# Interface mutations in a minibinder against a PTS EIIB type-3 domain

The starting design is a helical minibinder of 74 residues, modelled against a PTS EIIB type-3 domain-containing protein from Microbacteriaceae.

Target sequence: MTTVALVCVAGVSGTFLARRMRESDPSLTVTVSSVTDLASAVRGADVILVAPQLATELPMIERQAGGLPVVVLPANAYGPGGSESAVHAVHDLVARGPLAYRETTSLTESKE

Starting binder sequence: NMLNRLKKELKELIKLTKKRYEKLGGEDEKIEFDIIQLEQIHMALESSEDEEDIEIVEKLIKFARKILKILMKQ

Folding the sequences together gives this model.
Amino acid sequence: MTTVALVCVAGVSGTFLARRMRESDPSLTVTVSSVTDLASAVRGADVILVAPQLATELPMIERQAGGLPVVVLPANAYGPGGSESAVHAVHDLVARGPLAYRETTSLTESKE
Amino acid sequence: NMLNRLKKELKELIKLTKKRYEKLGGEDEKIEFDIIQLEQIHMALESSEDEEDIEIVEKLIKFARKILKILMKQ
Repeated sequence: MTTVALVCVAGVSGTFLARRMRESDPSLTVTVSSVTDLASAVRGADVILVAPQLATELPMIERQAGGLPVVVLPANAYGPGGSESAVHAVHDLVARGPLAYRETTSLTESKE
Repeated sequence: NMLNRLKKELKELIKLTKKRYEKLGGEDEKIEFDIIQLEQIHMALESSEDEEDIEIVEKLIKFARKILKILMKQ
């Protein structure tokens, strides 16, 4: 089970997208937070999805995410098909992110 | 029905808000993004007949009114 934290400026648009994402993939846990609640949002999350208007805040969001995968959603994320694209992005990050992160750490710590 | 009436109300509010924004010169990136976001969600809801969407449309109407109120003060 993958926990997705959707970080946005206004809660109503994030709530809409989160509902559509859960409909597309019921196995996801999707939480919605504002940037002011970022510390709470990253706790327990596996992936951070960032609303496109927060792209300029990405460095700060990545710092607080502490190594969790962070992706900025495209500008059309709230339109037709946007939820399916968001779910696809989550699946891609899960398939790649833990392995890539662990491989780097393992290569540094245990490579012979 | 109520969902269709609310969607029409939302559409008109978006139109008015966008018109006011453009009249003022259209130089607020945060408001511009909010208007685009409203347009996208309205398009995504256009074919919906799910009564669960009534609550979301009502919240979007309130959001659009808030933006319009801000713009009217400028």

The binder's second helix lies along a surface that includes the target's Ser13, Phe16, Pro52, Gln53 and Tyr78 to Pro80. Its third helix meets the target's Val12, Phe16 and Arg19. All structures and effects described here come from a prediction model, and real binding may differ. Each variant is built from and compared with the parent, the best design up to that point.

## I41E and I56A

The binder's Ile41 rests against the target's Ser13, Phe16 and Tyr78, and Ile56 against its Phe16 and Arg19. The predicted verdict on I41E with I56A is much weaker binding. The variant cannot be placed reliably on the target. Both mutations probably strip nonpolar cover from Phe16, one by adding charge and the other by shortening the side chain.

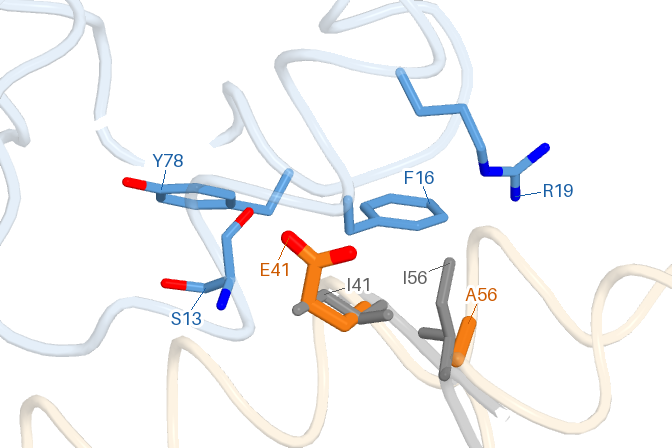
I41E and I56A overlaid on the parent's pose near Ser13, Phe16, Arg19 and Tyr78, with old side chains in gray, new ones in orange and target residues in blue. Here and below, any dashes link polar atoms that lie close in one sampled model; the discussion ignores those that don't recur across predictions.

## F33M and Q37F

On the second helix, Phe33 contacts the target's Pro52 and Gln53, while Gln37 hydrogen bonds to its Ser13 and touches Tyr78. Relative to the parent, F33M with Q37F is likely detrimental to binding. No dependable pose emerges. A rigid ring may fit poorly at 37, or methionine may be a poor substitute for the ring at 33.

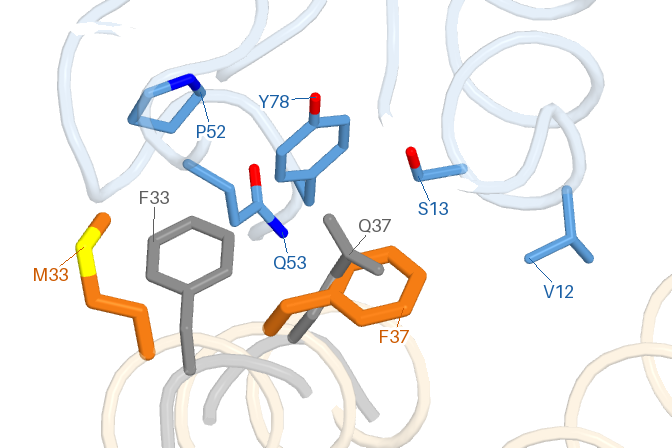
F33M and Q37F beside target Ser13, Pro52, Gln53 and Tyr78.

## Q37I

This mutation replaces Gln37 alone, removing the amide that bonds to the target's Ser13 beside Tyr78. Predicted engagement with the target strengthens greatly, and Q37I is carried forward.

Ile37 sits against the target's Pro52 and Tyr78. The binder's Asp34 gains a hydrogen bond to target Gln53, and Gln40 trades its bonds to the backbone of target Ala75 and Tyr78 for simple contact with Ala75. A compact hydrocarbon between the proline and tyrosine rings appears to be worth more than the lost polar bonds.

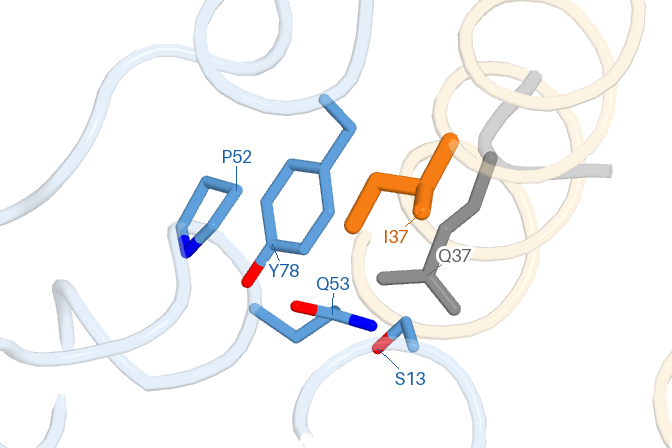
Q37I among target Ser13, Pro52, Gln53 and Tyr78.

## D50E

Asp50, in the loop between the binder's second and third helices, forms a salt bridge with the target's Arg19 and lies near its like-charged Glu23. In the prediction, D50E seems to hurt binding severely, and the model finds no trustworthy placement. Because the charge is unchanged, geometry is the likelier cause: the longer side chain may disturb the loop or bring its carboxylate nearer Glu23.

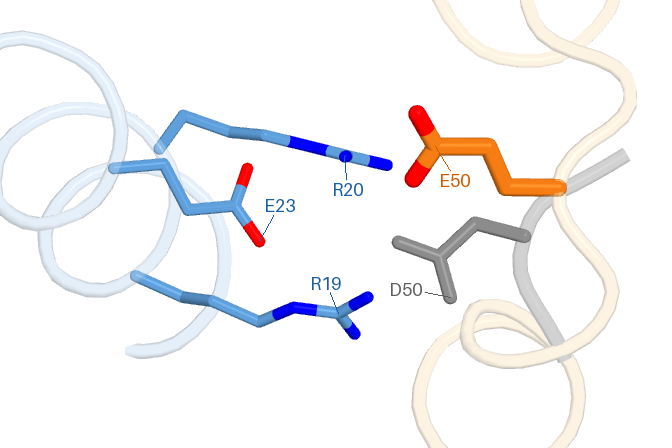
D50E overlaid on the parent's pose near target Arg19, Arg20 and Glu23.

## F33S and I37T

The binder's Phe33 and Ile37 both lean on the target's Pro52, with Phe33 also reaching Gln53 and Ile37 reaching Tyr78. F33S and I37T together reduce predicted binding sharply.

Ser33 only grazes Gln53, while Thr37 hydrogen bonds to it and still meets Tyr78. The binder's Asp34 loses its bond to Gln53, and Gln40 leaves target Ala75. Neither new residue covers Pro52, which suggests that small polar groups cannot replace the nonpolar contact here.

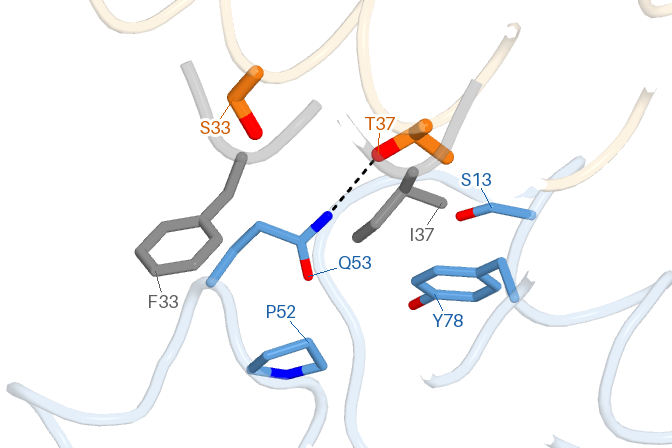
F33S and I37T beside target Ser13, Pro52, Gln53 and Tyr78.

## I37R and D50N

Ile37 lies against the target's Pro52 and Tyr78, and Asp50 pairs with its Arg19. With I37R and D50N, the computed verdict is a large loss of binding. The docking arrangement becomes uncertain. Arginine brings a long, charged group to a largely nonpolar spot and asparagine cannot form the salt bridge, so either could be responsible.

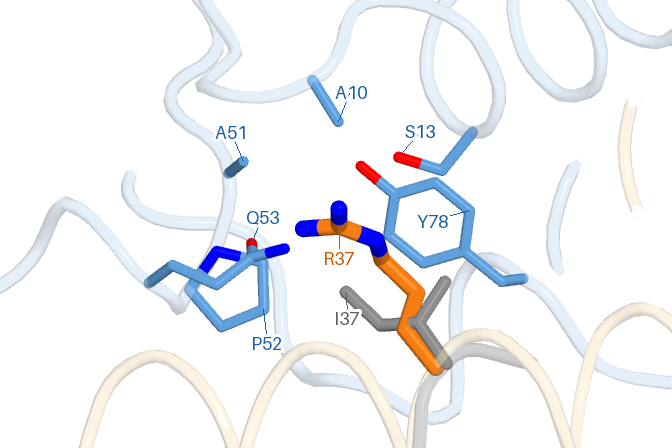
I37R overlaid on the parent's pose near target Ser13, Pro52, Gln53 and Tyr78.

## I41W and D50Q

Ile41 occupies the space bounded by the target's Ser13, Phe16 and Tyr78, while Asp50 supplies a negative charge to its Arg19. I41W with D50Q is likely to be highly detrimental to binding compared with the parent. The model does not settle on a complex. Tryptophan may be too large for its site, and glutamine both lengthens and neutralizes the loop residue.

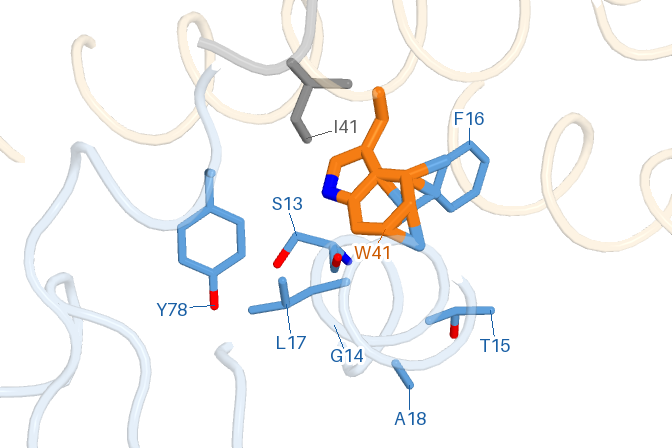
I41W near target Ser13, Phe16 and Tyr78.

## A44S

Ala44, on the second helix, touches Gly79 and Pro80 in a target loop. With A44S, engagement with the target likely increases, and the mutation joins the parent.

Ser44 contacts the target's Phe16 and Gly79 and hydrogen bonds to the backbone of Tyr78 and Gly79. A hydroxyl seems small enough to fit here while satisfying exposed backbone groups. The gain comes despite the loss of the Gln40 contact with target Ala75 and of salt bridges from the binder's Glu52 to target Arg19 and Asp53 to target Arg20.

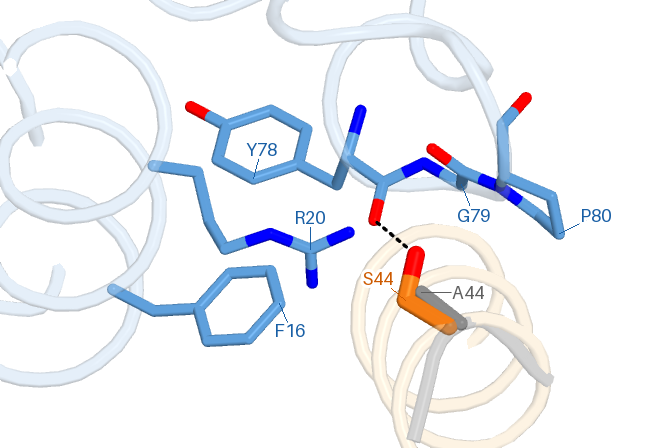
A44S beside target Phe16, Tyr78, Gly79 and Pro80.

## D53Y

The binder's Asp53, on the third helix, forms a salt bridge with the target's Arg19. D53Y appears to hurt modelled binding badly, and the variant has no reliable bound position. In this parent, tyrosine apparently cannot make up for the lost charge pair.

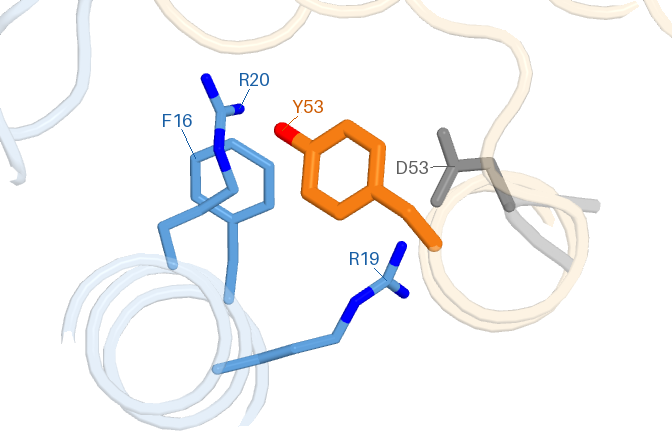
D53Y overlaid on the parent's pose near target Phe16, Arg19 and Arg20.

## D53Y and K59G

Here the replacement of Asp53, the partner of target Arg19, is combined with removal of the Lys59 side chain, which rests on target Val12. The net effect is a steep fall in predicted binding. Placement is again uncertain. D53Y does this alone, so the result says little about glycine at 59.

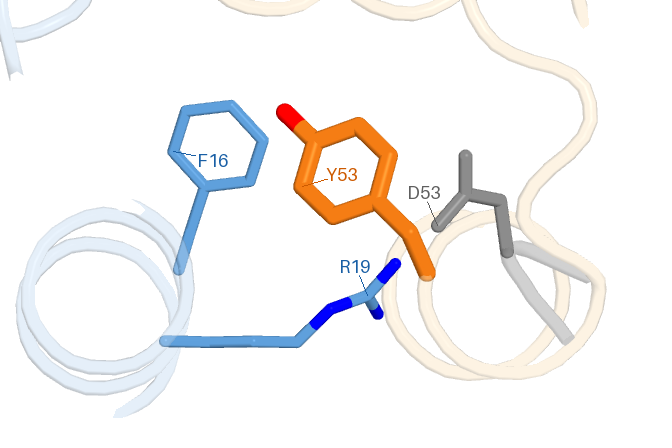
D53Y overlaid on the parent's pose near target Phe16 and Arg19.

## L45F and L60F

The binder's Leu45 touches the target's Phe16, and Leu60 touches its Val12. The predicted verdict on exchanging both for phenylalanine is far poorer binding.

Phe45 still meets Phe16, and Phe60 spreads across Val12, Ser13 and Phe16, while the binder's Ser44 loses its packing against target Gly79. The broader contact does not explain the decline, although the larger rings may strain the fit of the helices.

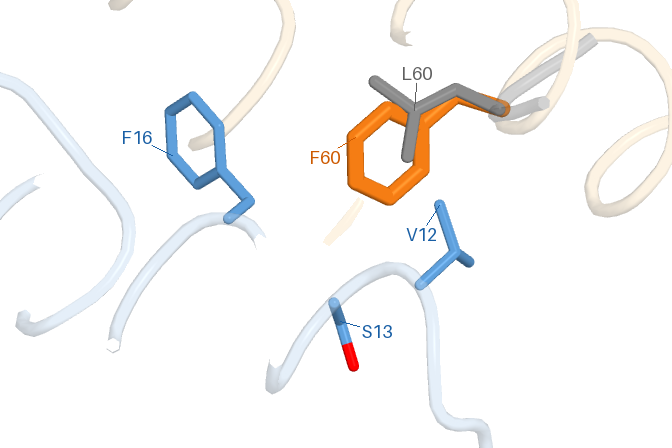
L60F against target Val12, Ser13 and Phe16.

## K59G and F63Q

On the third helix, Lys59 contacts the target's Val12 and Phe63 contacts its Ala10. Relative to the parent, K59G with F63Q is likely beneficial for binding, and both are retained.

Gly59 hardly reaches Val12, and Gln63 only brushes Ala10, Gly11 and Val12. These contacts offer no clear reason for the gain. Less bulk at this edge may let the binder settle better, but neither mutation can be credited individually.

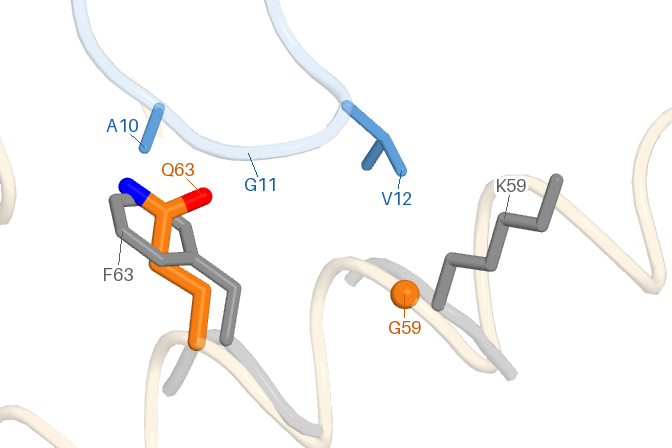
K59G and F63Q near target Ala10, Gly11 and Val12.

## Q40D and M43S

The binder's Gln40 lies along the target's Asn76, Tyr78 and Gly79, and Met43 covers its Pro80. With Q40D and M43S, engagement likely weakens drastically. The model yields no convincing pose. Both replacements are shorter and may fail to reach this stretch of the target, and aspartate also puts a charge near backbone carbonyls.

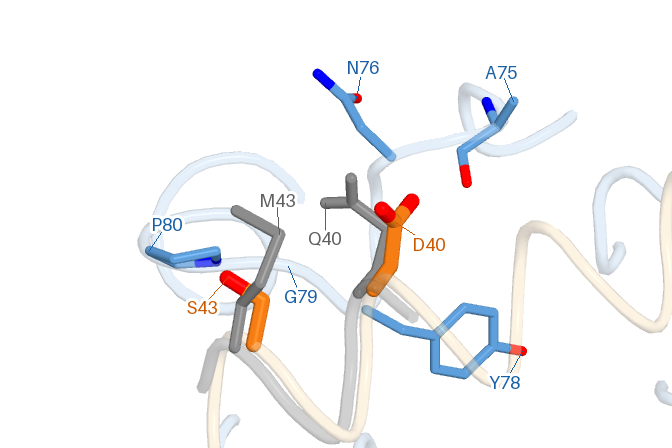
Q40D and M43S beside target Asn76, Tyr78, Gly79 and Pro80.

## M43E and E52S

Met43 touches the target's Pro80, and the binder's Glu52 hydrogen bonds through its backbone to target Arg19. M43E with E52S seems about neutral for predicted binding, so the parent stays unchanged.

Glu43 keeps the Pro80 contact, while Ser52 makes only marginal contact with Arg19. Length may matter more than polarity at 43, although opposing effects of the two mutations could also cancel.

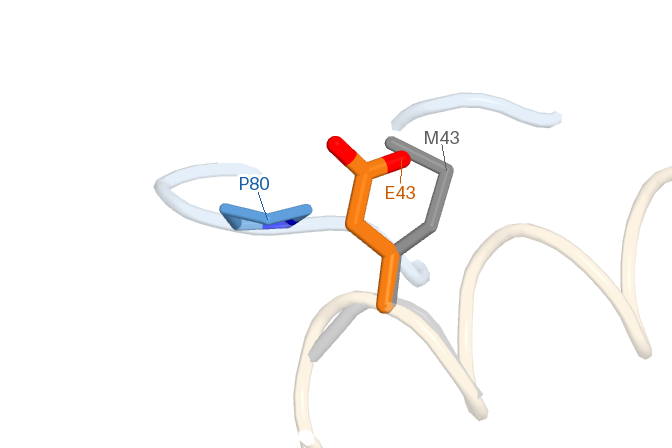
M43E next to target Pro80.

## I41E and S44R

Ile41 contacts the target's Ser13, Phe16 and Tyr78, and Ser44 touches Phe16 while bonding to the backbone of Tyr78 and Gly79. I41E and S44R together cut expected binding heavily. No well-defined complex is predicted. Glutamate probably buries a charge among aromatic rings, and arginine may not fit where alanine and serine do.

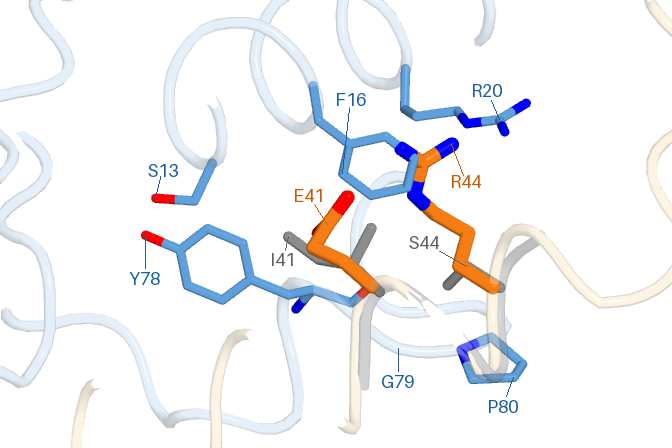
I41E and S44R overlaid on the parent's pose near target Ser13, Phe16, Tyr78 and Gly79.

## D53Y with Gly59 and Gln63 in place

In the current parent, the binder's Asp53 forms salt bridges with both Arg19 and Arg20 of the target. The computed verdict on D53Y is much worse binding, with the binder's position left unresolved. The changes at 59 and 63 evidently do not offset the loss of these charge pairs.

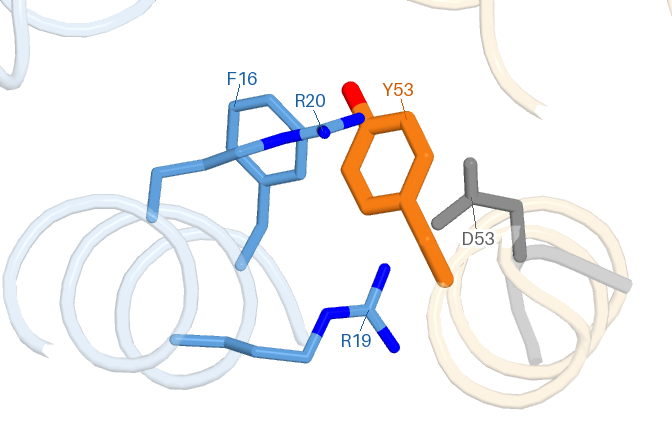
D53Y overlaid on the parent's pose beside target Phe16, Arg19 and Arg20.

## E52S and D53Y

This variant replaces two adjacent binder acids: Glu52, whose backbone bonds to target Arg19, and Asp53, which pairs with Arg19 and Arg20. Relative to the parent, the combination is likely beneficial for binding, and both mutations are carried forward.

Ser52 bonds to Arg19 through both backbone and side chain. Tyr53 lies against the target's Phe16 and Arg19 and hydrogen bonds to Arg20. The binder's Asp50 gains a salt bridge with Arg19, and the Ser44 backbone gains a bond to Arg20.

D53Y alone is strongly unfavorable in the same parent, so its effect depends on position 52. Serine may let Arg19 adopt a position that accommodates the ring while Asp50 supplies the countercharge.

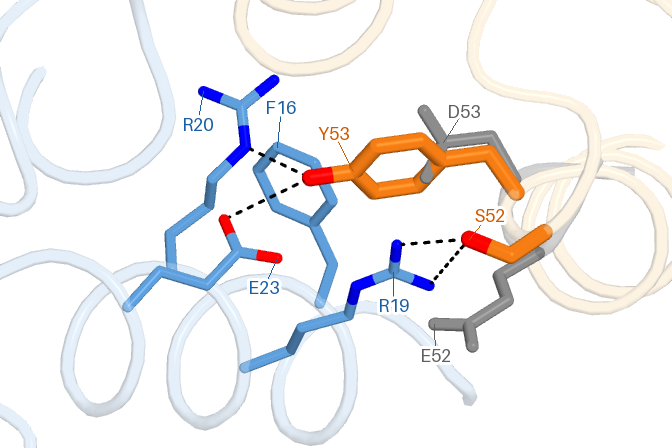
E52S and D53Y near target Phe16, Arg19, Arg20 and Glu23.

## I37Q and Y53D

These mutations restore two starting residues. Ile37 contacts the target's Pro52, Ala75 and Tyr78, while Tyr53 lies against its Phe16 and Arg19 and bonds to Arg20. The variant's predicted engagement with the target fades markedly.

Gln37 hydrogen bonds to target Ser13 and Gln53 and keeps Tyr78, but leaves Pro52 and Ala75. Asp53 pairs with Arg19 as Asp50 loses that bridge. The binder's Gln63 gains contact with target Gly11 and a bond to the Val12 backbone. The added polar bonds apparently do not repay the lost nonpolar packing, consistent with the earlier result for Q37I.

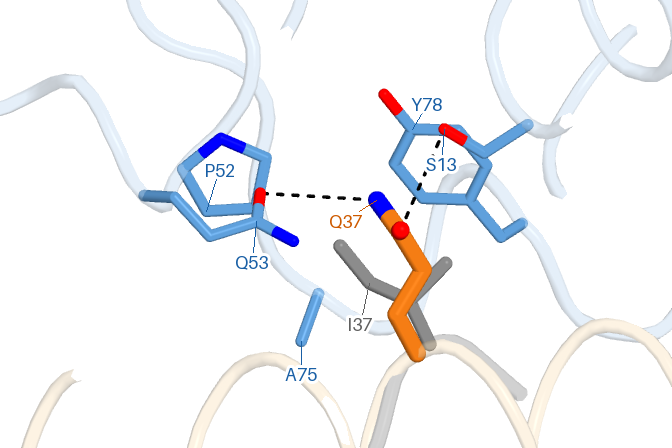
I37Q among target Ser13, Pro52, Gln53, Ala75 and Tyr78.

## The resulting design

The best design overall carries Q37I, A44S, E52S, D53Y, K59G and F63Q. It is predicted to bind far better than the starting design, and its interface is modelled with confidence.

Final binder sequence: NMLNRLKKELKELIKLTKKRYEKLGGEDEKIEFDIIILEQIHMSLESSEDESYIEIVEGLIKQARKILKILMKQ

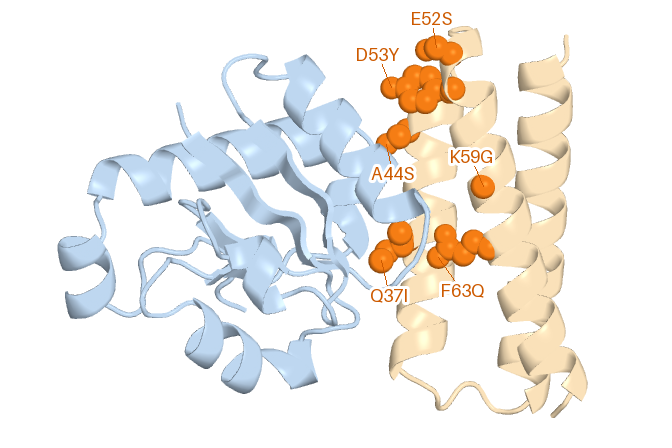
The final complex, with the target in pale blue, the binder in pale orange and side chains that differ from the start as orange spheres.

## What the target wants from a binder

The predictions favor nonpolar cover for the target's Phe16, Tyr78 and Pro52, supplied by the binder's Phe33, Ile37, Ile41, Leu45 and Ile56, with Leu60 on target Val12. Isoleucine at 37 has the most direct support, since the others are only changed in pairs. Variants with charges at 37 or 41, or with new aromatic rings at 37, 41, 45 or 60, all fare worse.

Along the target's Tyr78 to Pro80, the model prefers a small hydrogen-bonding serine at binder position 44, and appears to favor side chains at 40 and 43 long enough to reach the surface. Near the target's Arg19 and Arg20, it favors the short aspartate at 50 and Ser52 together with Tyr53. Glutamate at 50, and tyrosine at 53 while Glu52 remains, are to be avoided. At the edge near the target's Ala10 and Val12, the predictions favor the lighter contact of Gly59 and Gln63 as a pair.